Side-chain preferences of a minibinder against a Streptomyces ricin B lectin domain

A phenylalanine on one strand of the target lay at the centre of the modelled binding site, among aromatic and aliphatic side chains and accessible backbone groups. The target was a ricin B lectin domain-containing protein from Streptomyces, and the binder was a 63-residue minibinder with two helices. All structures and binding effects described here were predicted by computation, and none should be taken as an experimental observation.

Target sequence: MHLKRTLAVGASAFALSLFLAPASASALEAETGGGGTSPLLAQFVEGGGTADLAVQAAPAIGYIYNQSGKCLEIENSSKSNGARAQQWDCKGQGGSKWGMADAGGGTYYLVNAHSGKCLEIENSSTANGARAQQWDCKGQAGSKWKFYVVHGQSAKVVNAKSGKCLEIENSSKSNGARAQQWDCNGQLGAYWH

Starting binder sequence: MKEKIEAVKHSRFRLQWKYAIVKTEKNNNPELTEEEKKEAEEVIKKFDEAYKILLEIKELLEQ

In the starting model, Trp17, Ala20, Ile21 and Thr24 of the binder's first helix gathered around that phenylalanine, target Phe147. Each step applied one or more swaps to the parent sequence, meaning the best design up to that point, and was judged against it.

1. Binder lysine 23 was changed to aspartate, and phenylalanine 47 to tyrosine. Lys23, in the first helix, had formed a salt bridge with target Asp102, while Phe47, in the second, had grazed target Leu18 and Leu20. The binder ended up with better predicted binding, and both swaps were kept. In a shifted pose, Asp23 packed against and hydrogen-bonded to target Tyr108, Tyr47 brushed target Leu40, and binder Thr24 gained a hydrogen bond to the backbone of target Gly106. These gains may have outweighed the like charges of Asp23 and target Asp102, but neither swap could be credited alone.

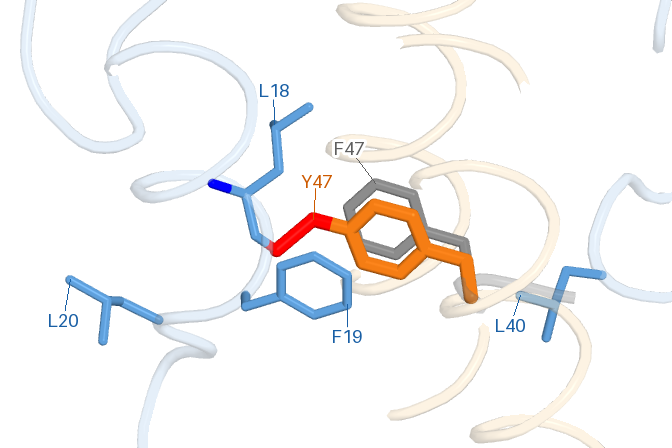
Phenylalanine 47 to tyrosine beside target Leu18, Phe19, Leu20 and Leu40, with the old side chain in gray, the new one in orange and target residues in blue. Each close-up shows one of several predicted models, with close polar atoms joined by dashes; the text counts only contacts that most of the models share.

2. Glutamate 31, a binder loop residue with no lasting target contact, was swapped to tyrosine. The predicted change in binding was a decrease, and the parent sequence stood. Tyr31 lay against target Gln153 in a different pose, suggesting that the ring found a partner at the expense of a better overall arrangement.

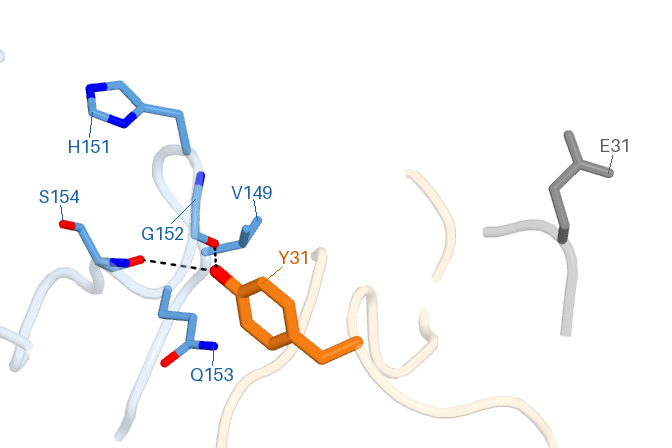
Glutamate 31 to tyrosine near target Val149, His151 and Gln153, with the old binder laid onto the new pose.

3. Binder tryptophan 17 was changed to phenylalanine. Its indole had nestled among target Ile64, Phe147, Ala155, Val157, Trp192 and His193 and hydrogen-bonded to the backbone of target Gln153. Modelled binding deteriorated, and the swap was dropped. Phe17 stayed in the pocket and reached target Met100, but lost Ile64, Val157 and the hydrogen bond. The pocket probably suited both the larger ring and its NH donor.

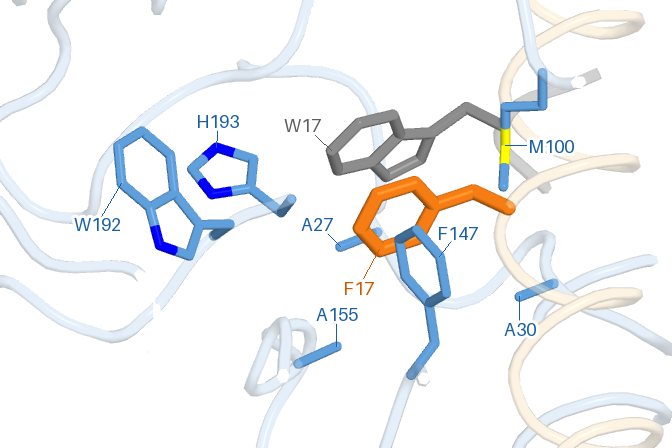
Tryptophan 17 to phenylalanine among target Met100, Phe147, Ala155, Trp192 and His193.

4. Arginine 14, in the binder's first helix, was swapped to proline. The arginine had hydrogen-bonded to the backbone of target Tyr63. This variant was predicted to bind worse and was set aside. Pro14 made no stable contact, and the binder adopted a different pose. Because proline lacks the amide hydrogen used in helical bonding, distortion of the helix may have compounded the lost interaction.

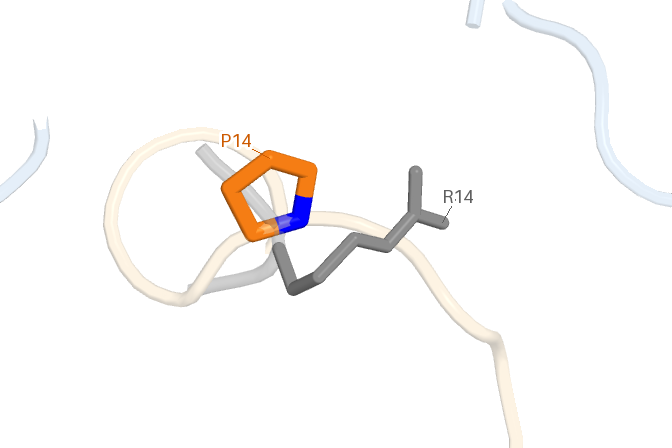
Arginine 14 to proline, with the old binder laid onto the new pose and no target residue near enough to draw.

5. Binder aspartate 23, which had bonded to and rested against target Tyr108, was changed to serine. The computed effect was a decrease in binding, so aspartate stayed. Ser23 scarcely reached the tyrosine, and binder Asn27 and Asn28 lost their contacts with target Gly105. Engaging Tyr108 apparently mattered more than relieving the repulsion from target Asp102.

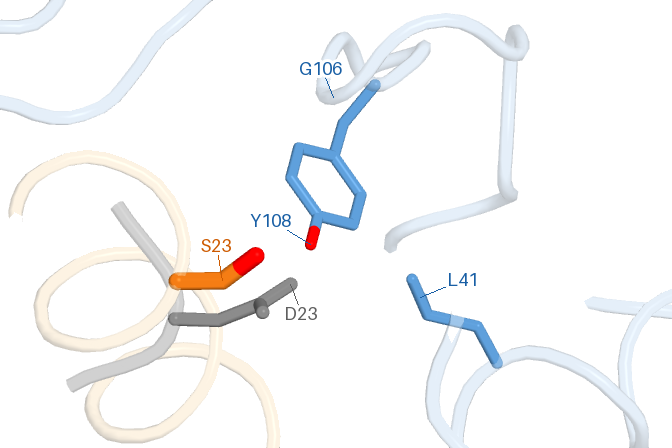
Aspartate 23 to serine beside target Leu41, Gly106 and Tyr108.

6. Asparagine 28, late in the binder's first helix, was swapped to tryptophan. It had hydrogen-bonded to the backbone of target Gly105 and to target Lys146, against which it also packed. Predicted binding deteriorated sharply, and the parent sequence was retained. The pose was different, and Trp28 found no steady partner. A bulky indole presumably could not replace a small amide at this polar edge of the site.

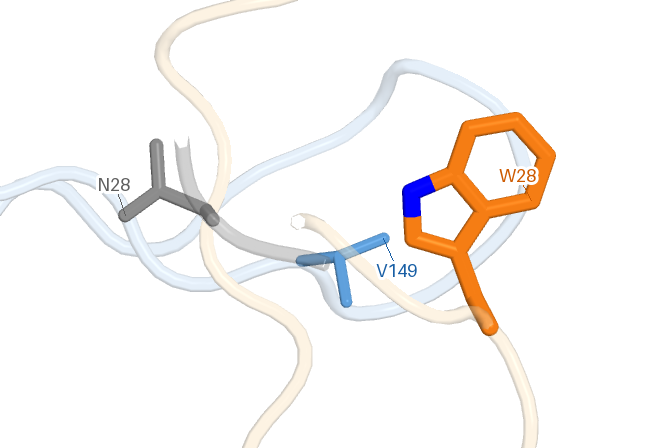
Asparagine 28 to tryptophan near target Val149, with the old binder laid onto the new pose.

7. Lysine 18, in the binder's first helix, was changed to glycine, removing a side chain that had leaned on target Gln153. The binder came out with stronger predicted binding and became the parent sequence. Gly18 only grazed target Gly10, but in the shifted pose binder Glu25 and Glu36 met target Thr6 and Leu3, while contacts with target Ser38, Pro39 and Leu40 lapsed. Although glycine usually destabilises helices, here it may have made room for the target's N-terminal helix.

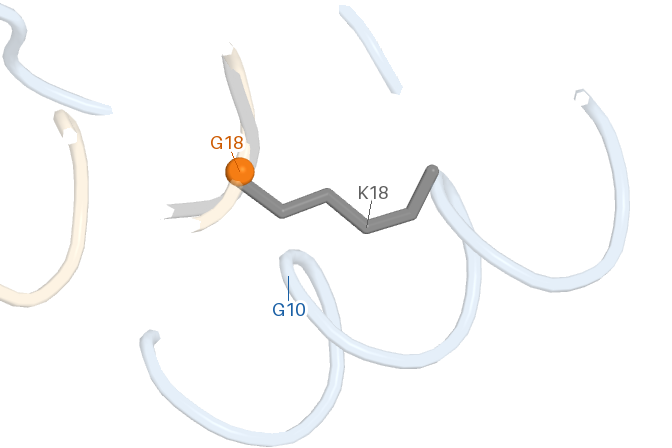
Lysine 18 to glycine beside target Gly10, with the old binder laid onto the new pose.

8. Binder arginine 12, which had lain against target Pro59 and Ala60, was swapped to valine. The predictions showed essentially no change in binding, and the swap was not adopted. Val12 kept only Ala60, while binder His10 gained contacts with target Ile61 and Tyr63. Gains and losses across the shifted interface seemed to cancel.

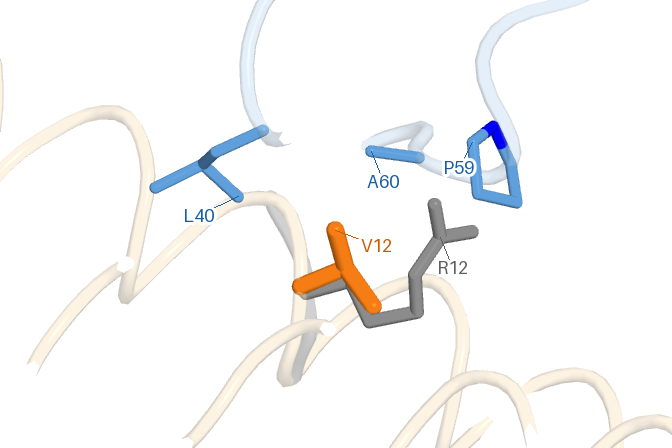
Arginine 12 to valine near target Leu40, Pro59 and Ala60, with the old binder laid onto the new pose.

9. Tyrosine 19, in the binder's first helix, was changed to lysine. Its ring had packed against target Leu41 and Tyr108. Modelled binding improved, and the swap was carried forward. Lys19 itself hardly touched Tyr108, but binder Trp17 now reached target Met100, and binder Asp23 reached target Gly106. The benefit was therefore probably indirect, arising from the way the helix settled.

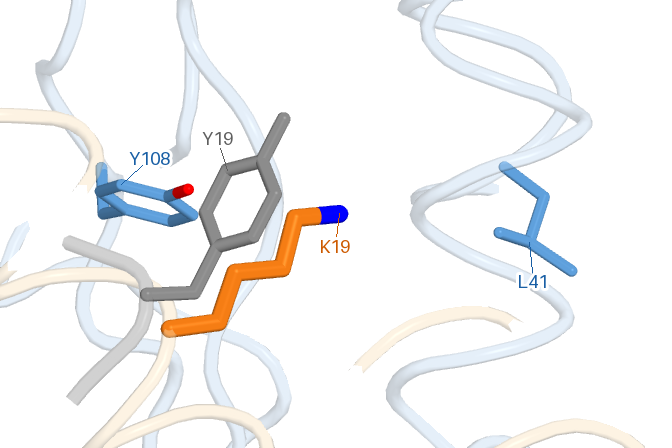
Tyrosine 19 to lysine beside target Leu41 and Tyr108.

10. Binder histidine 10, in glancing contact with target Ile61, Gly62 and Tyr63, was swapped to glutamate. The binder was expected to bind about as well as before, and the parent sequence stood. Glu10 skimmed the same loop residues, suggesting that a negative charge made little difference at this peripheral position.

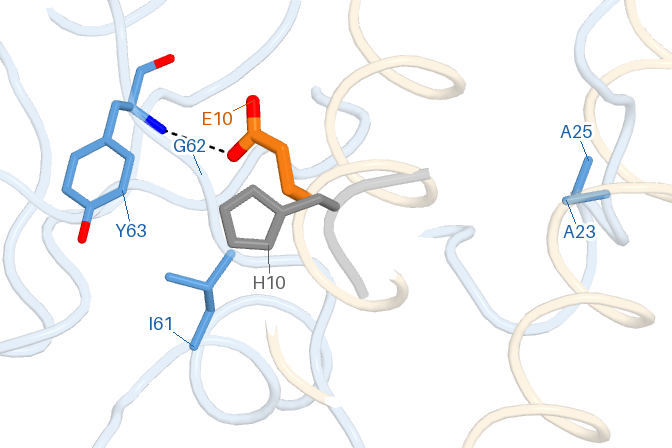
Histidine 10 to glutamate beside target Ile61, Gly62 and Tyr63.

11. Binder threonine 24 was changed to histidine. It had hydrogen-bonded to the backbones of target Gly106 and Phe147 and packed against target Lys146, Phe147 and Tyr148. The predicted change was a large decrease in binding, and threonine was retained. His24 preserved the packing and bonded to Tyr148, but both backbone bonds disappeared, as did that between binder Asn28 and target Gly105. The compact hydroxyl-bearing side chain probably fitted the target backbone in a way that an imidazole could not.

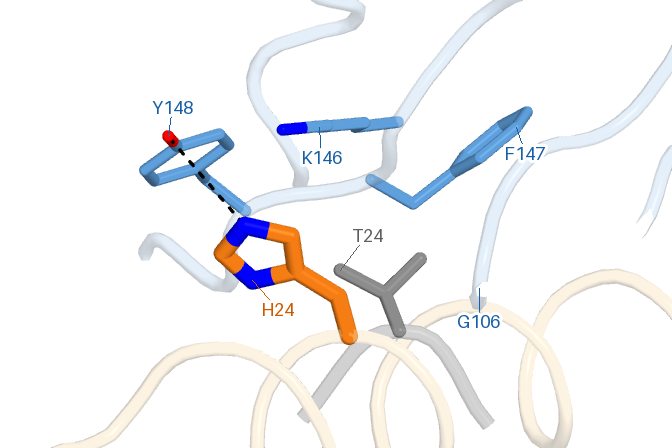
Threonine 24 to histidine among target Gly106, Lys146, Phe147 and Tyr148.

12. Binder histidine 10, still at the fringe of target Ile61, Gly62 and Tyr63, was swapped to methionine. Computed binding weakened, and the swap was discarded. Met10 brushed only Ile61, while binder Lys9 and Arg12 lost their packing against target Pro59 and Ala60, respectively. Since glutamate had been tolerated, the position may have preferred a polar residue.

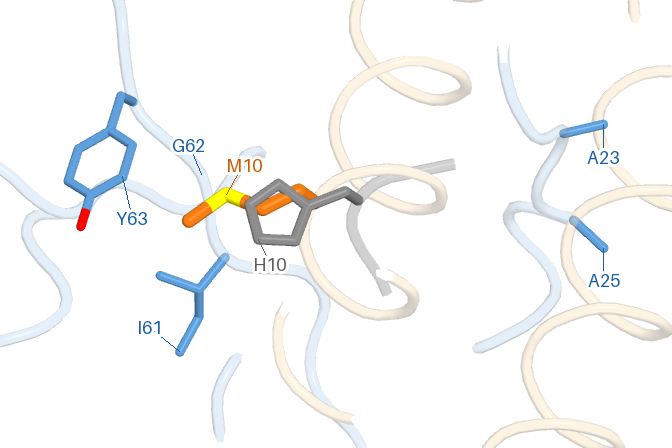
Histidine 10 to methionine beside target Ile61, Gly62 and Tyr63.

13. Phenylalanine 13, in the binder's first helix, was changed to isoleucine. Its ring had bridged target loop residues Ala60, Ile61, Gly62 and Ile64 and strand residues Trp98, Gly99 and Met100. The binder ended up with poorer predicted binding, leaving the parent sequence in place. Ile13 retained only Ile61 and Gly62, so hydrophobicity without the reach of the ring appeared insufficient.

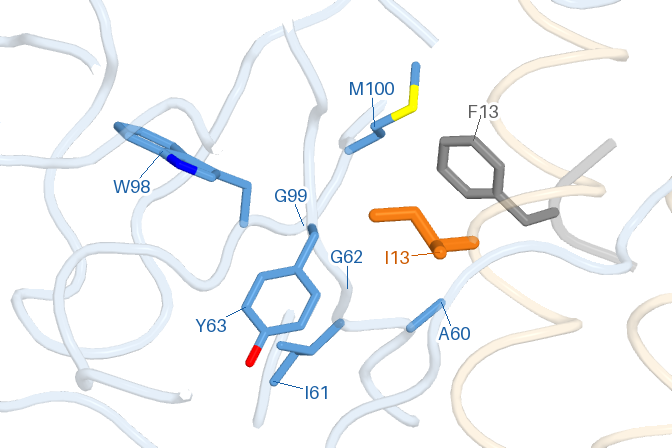
Phenylalanine 13 to isoleucine among target Ala60, Ile61, Gly62, Trp98 and Met100.

14. Binder phenylalanine 13, spanning the same loop and strand, was next swapped to glycine. The modelled effect was a steep fall in binding, and the swap was rejected. Gly13 barely met target Ala60, and binder Trp17 lost target Met100 and Val157. Together with the isoleucine variant, this suggested that the penalty grew as the pocket emptied, and that Phe13 helped to seat the tryptophan one turn away.

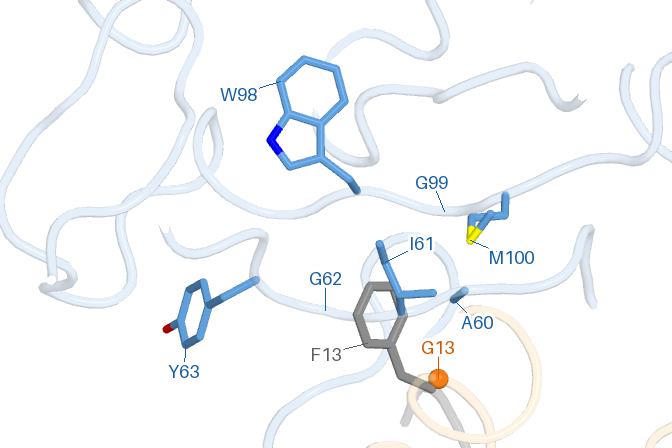
Phenylalanine 13 to glycine among target Ala60, Ile61, Gly62, Trp98 and Met100.

15. Tyrosine 51, which had rested on target Ala60 from the binder's second helix, was changed to leucine. Predicted binding improved, and this variant became the parent sequence. The pose shifted and Leu51 had no persistent target contact, so the contacts did not explain the gain. Leucine's strong helical tendency was one possible cause.

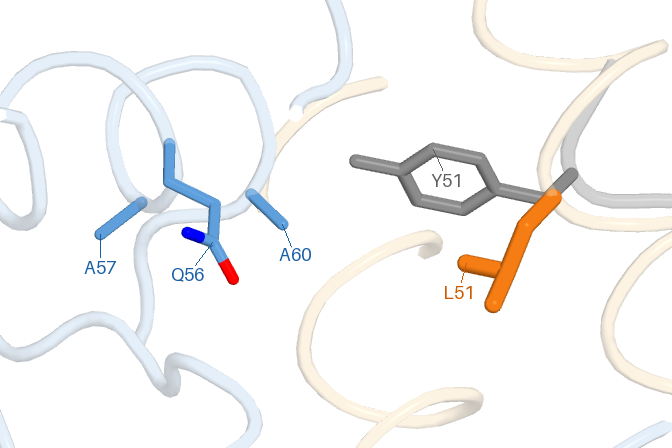
Tyrosine 51 to leucine near target Gln56, Ala57 and Ala60.

16. Binder serine 11, which had hydrogen-bonded to the backbone of target Ser17, was swapped to lysine. The variant was predicted to bind much as the parent sequence did and was not taken forward. Lys11 made no regular contact with the target, which implied that the serine's bond had contributed little.

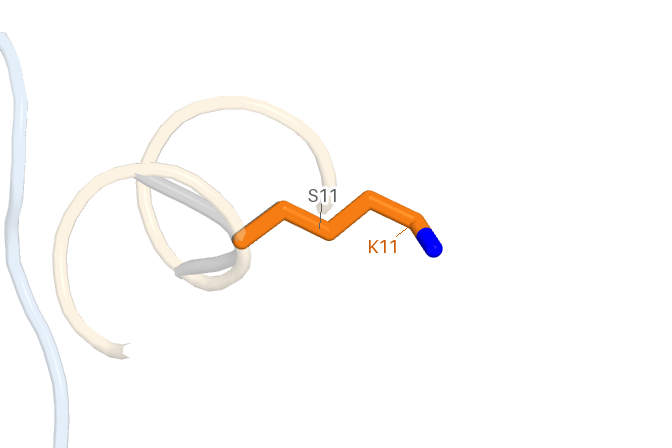
Serine 11 to lysine, with the old binder laid onto the new pose and no target residue near enough to draw.

17. Alanine 40, in the binder's second helix, was changed to glutamine. It had lightly touched target Leu3 and Leu7. No appreciable change in binding was computed, and alanine stayed. Gln40 did not engage the target steadily, and the original contact was probably too marginal to be missed.

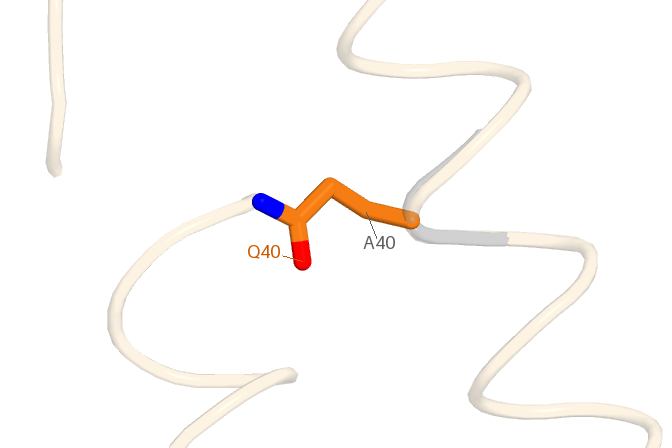
Alanine 40 to glutamine, with the old binder laid onto the new pose and no target residue near enough to draw.

The best design overall was that of step 15, whose predicted binding was far better than that of the starting binder. It carried lysine 18 to glycine, tyrosine 19 to lysine, lysine 23 to aspartate, phenylalanine 47 to tyrosine and tyrosine 51 to leucine, and its interface was modelled with confidence.

Final binder sequence: MKEKIEAVKHSRFRLQWGKAIVDTEKNNNPELTEEEKKEAEEVIKKYDEALKILLEIKELLEQ

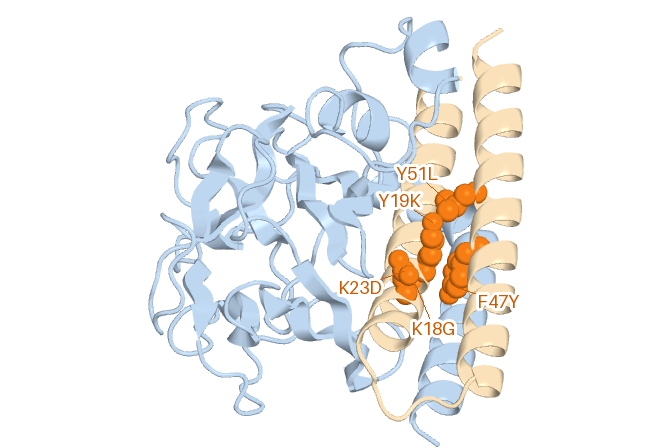
The whole final complex, with the target in pale blue, the binder in pale orange and the side chains that differ from the start as orange spheres.

Taken together, the predictions favored an interface carried by the binder's first helix and anchored by large aromatic residues. Binder Phe13 spanned the gap between the target's Ala60 loop and Trp98 strand, while binder Trp17 filled the pocket beside target Phe147 and bonded to the backbone of target Gln153. Farther along, the preference was for compact polar side chains on the binder: Asp23 against target Tyr108, Thr24 against the backbones of target Gly106 and Phe147, and Asn28 against target Gly105 and Lys146.

Around this core, the models favored glycine at binder position 18, lysine at 19 and leucine at 51, although none made much direct contact. Positions 11, 12 and 40 tolerated the swaps tried, and position 10 accepted glutamate but not methionine. The predictions argued against smaller residues at 13 or 17, proline at 14, serine at 23 and tyrosine at 31, and most strongly against removing the side chain at 13 or placing bulky rings at 24 or 28.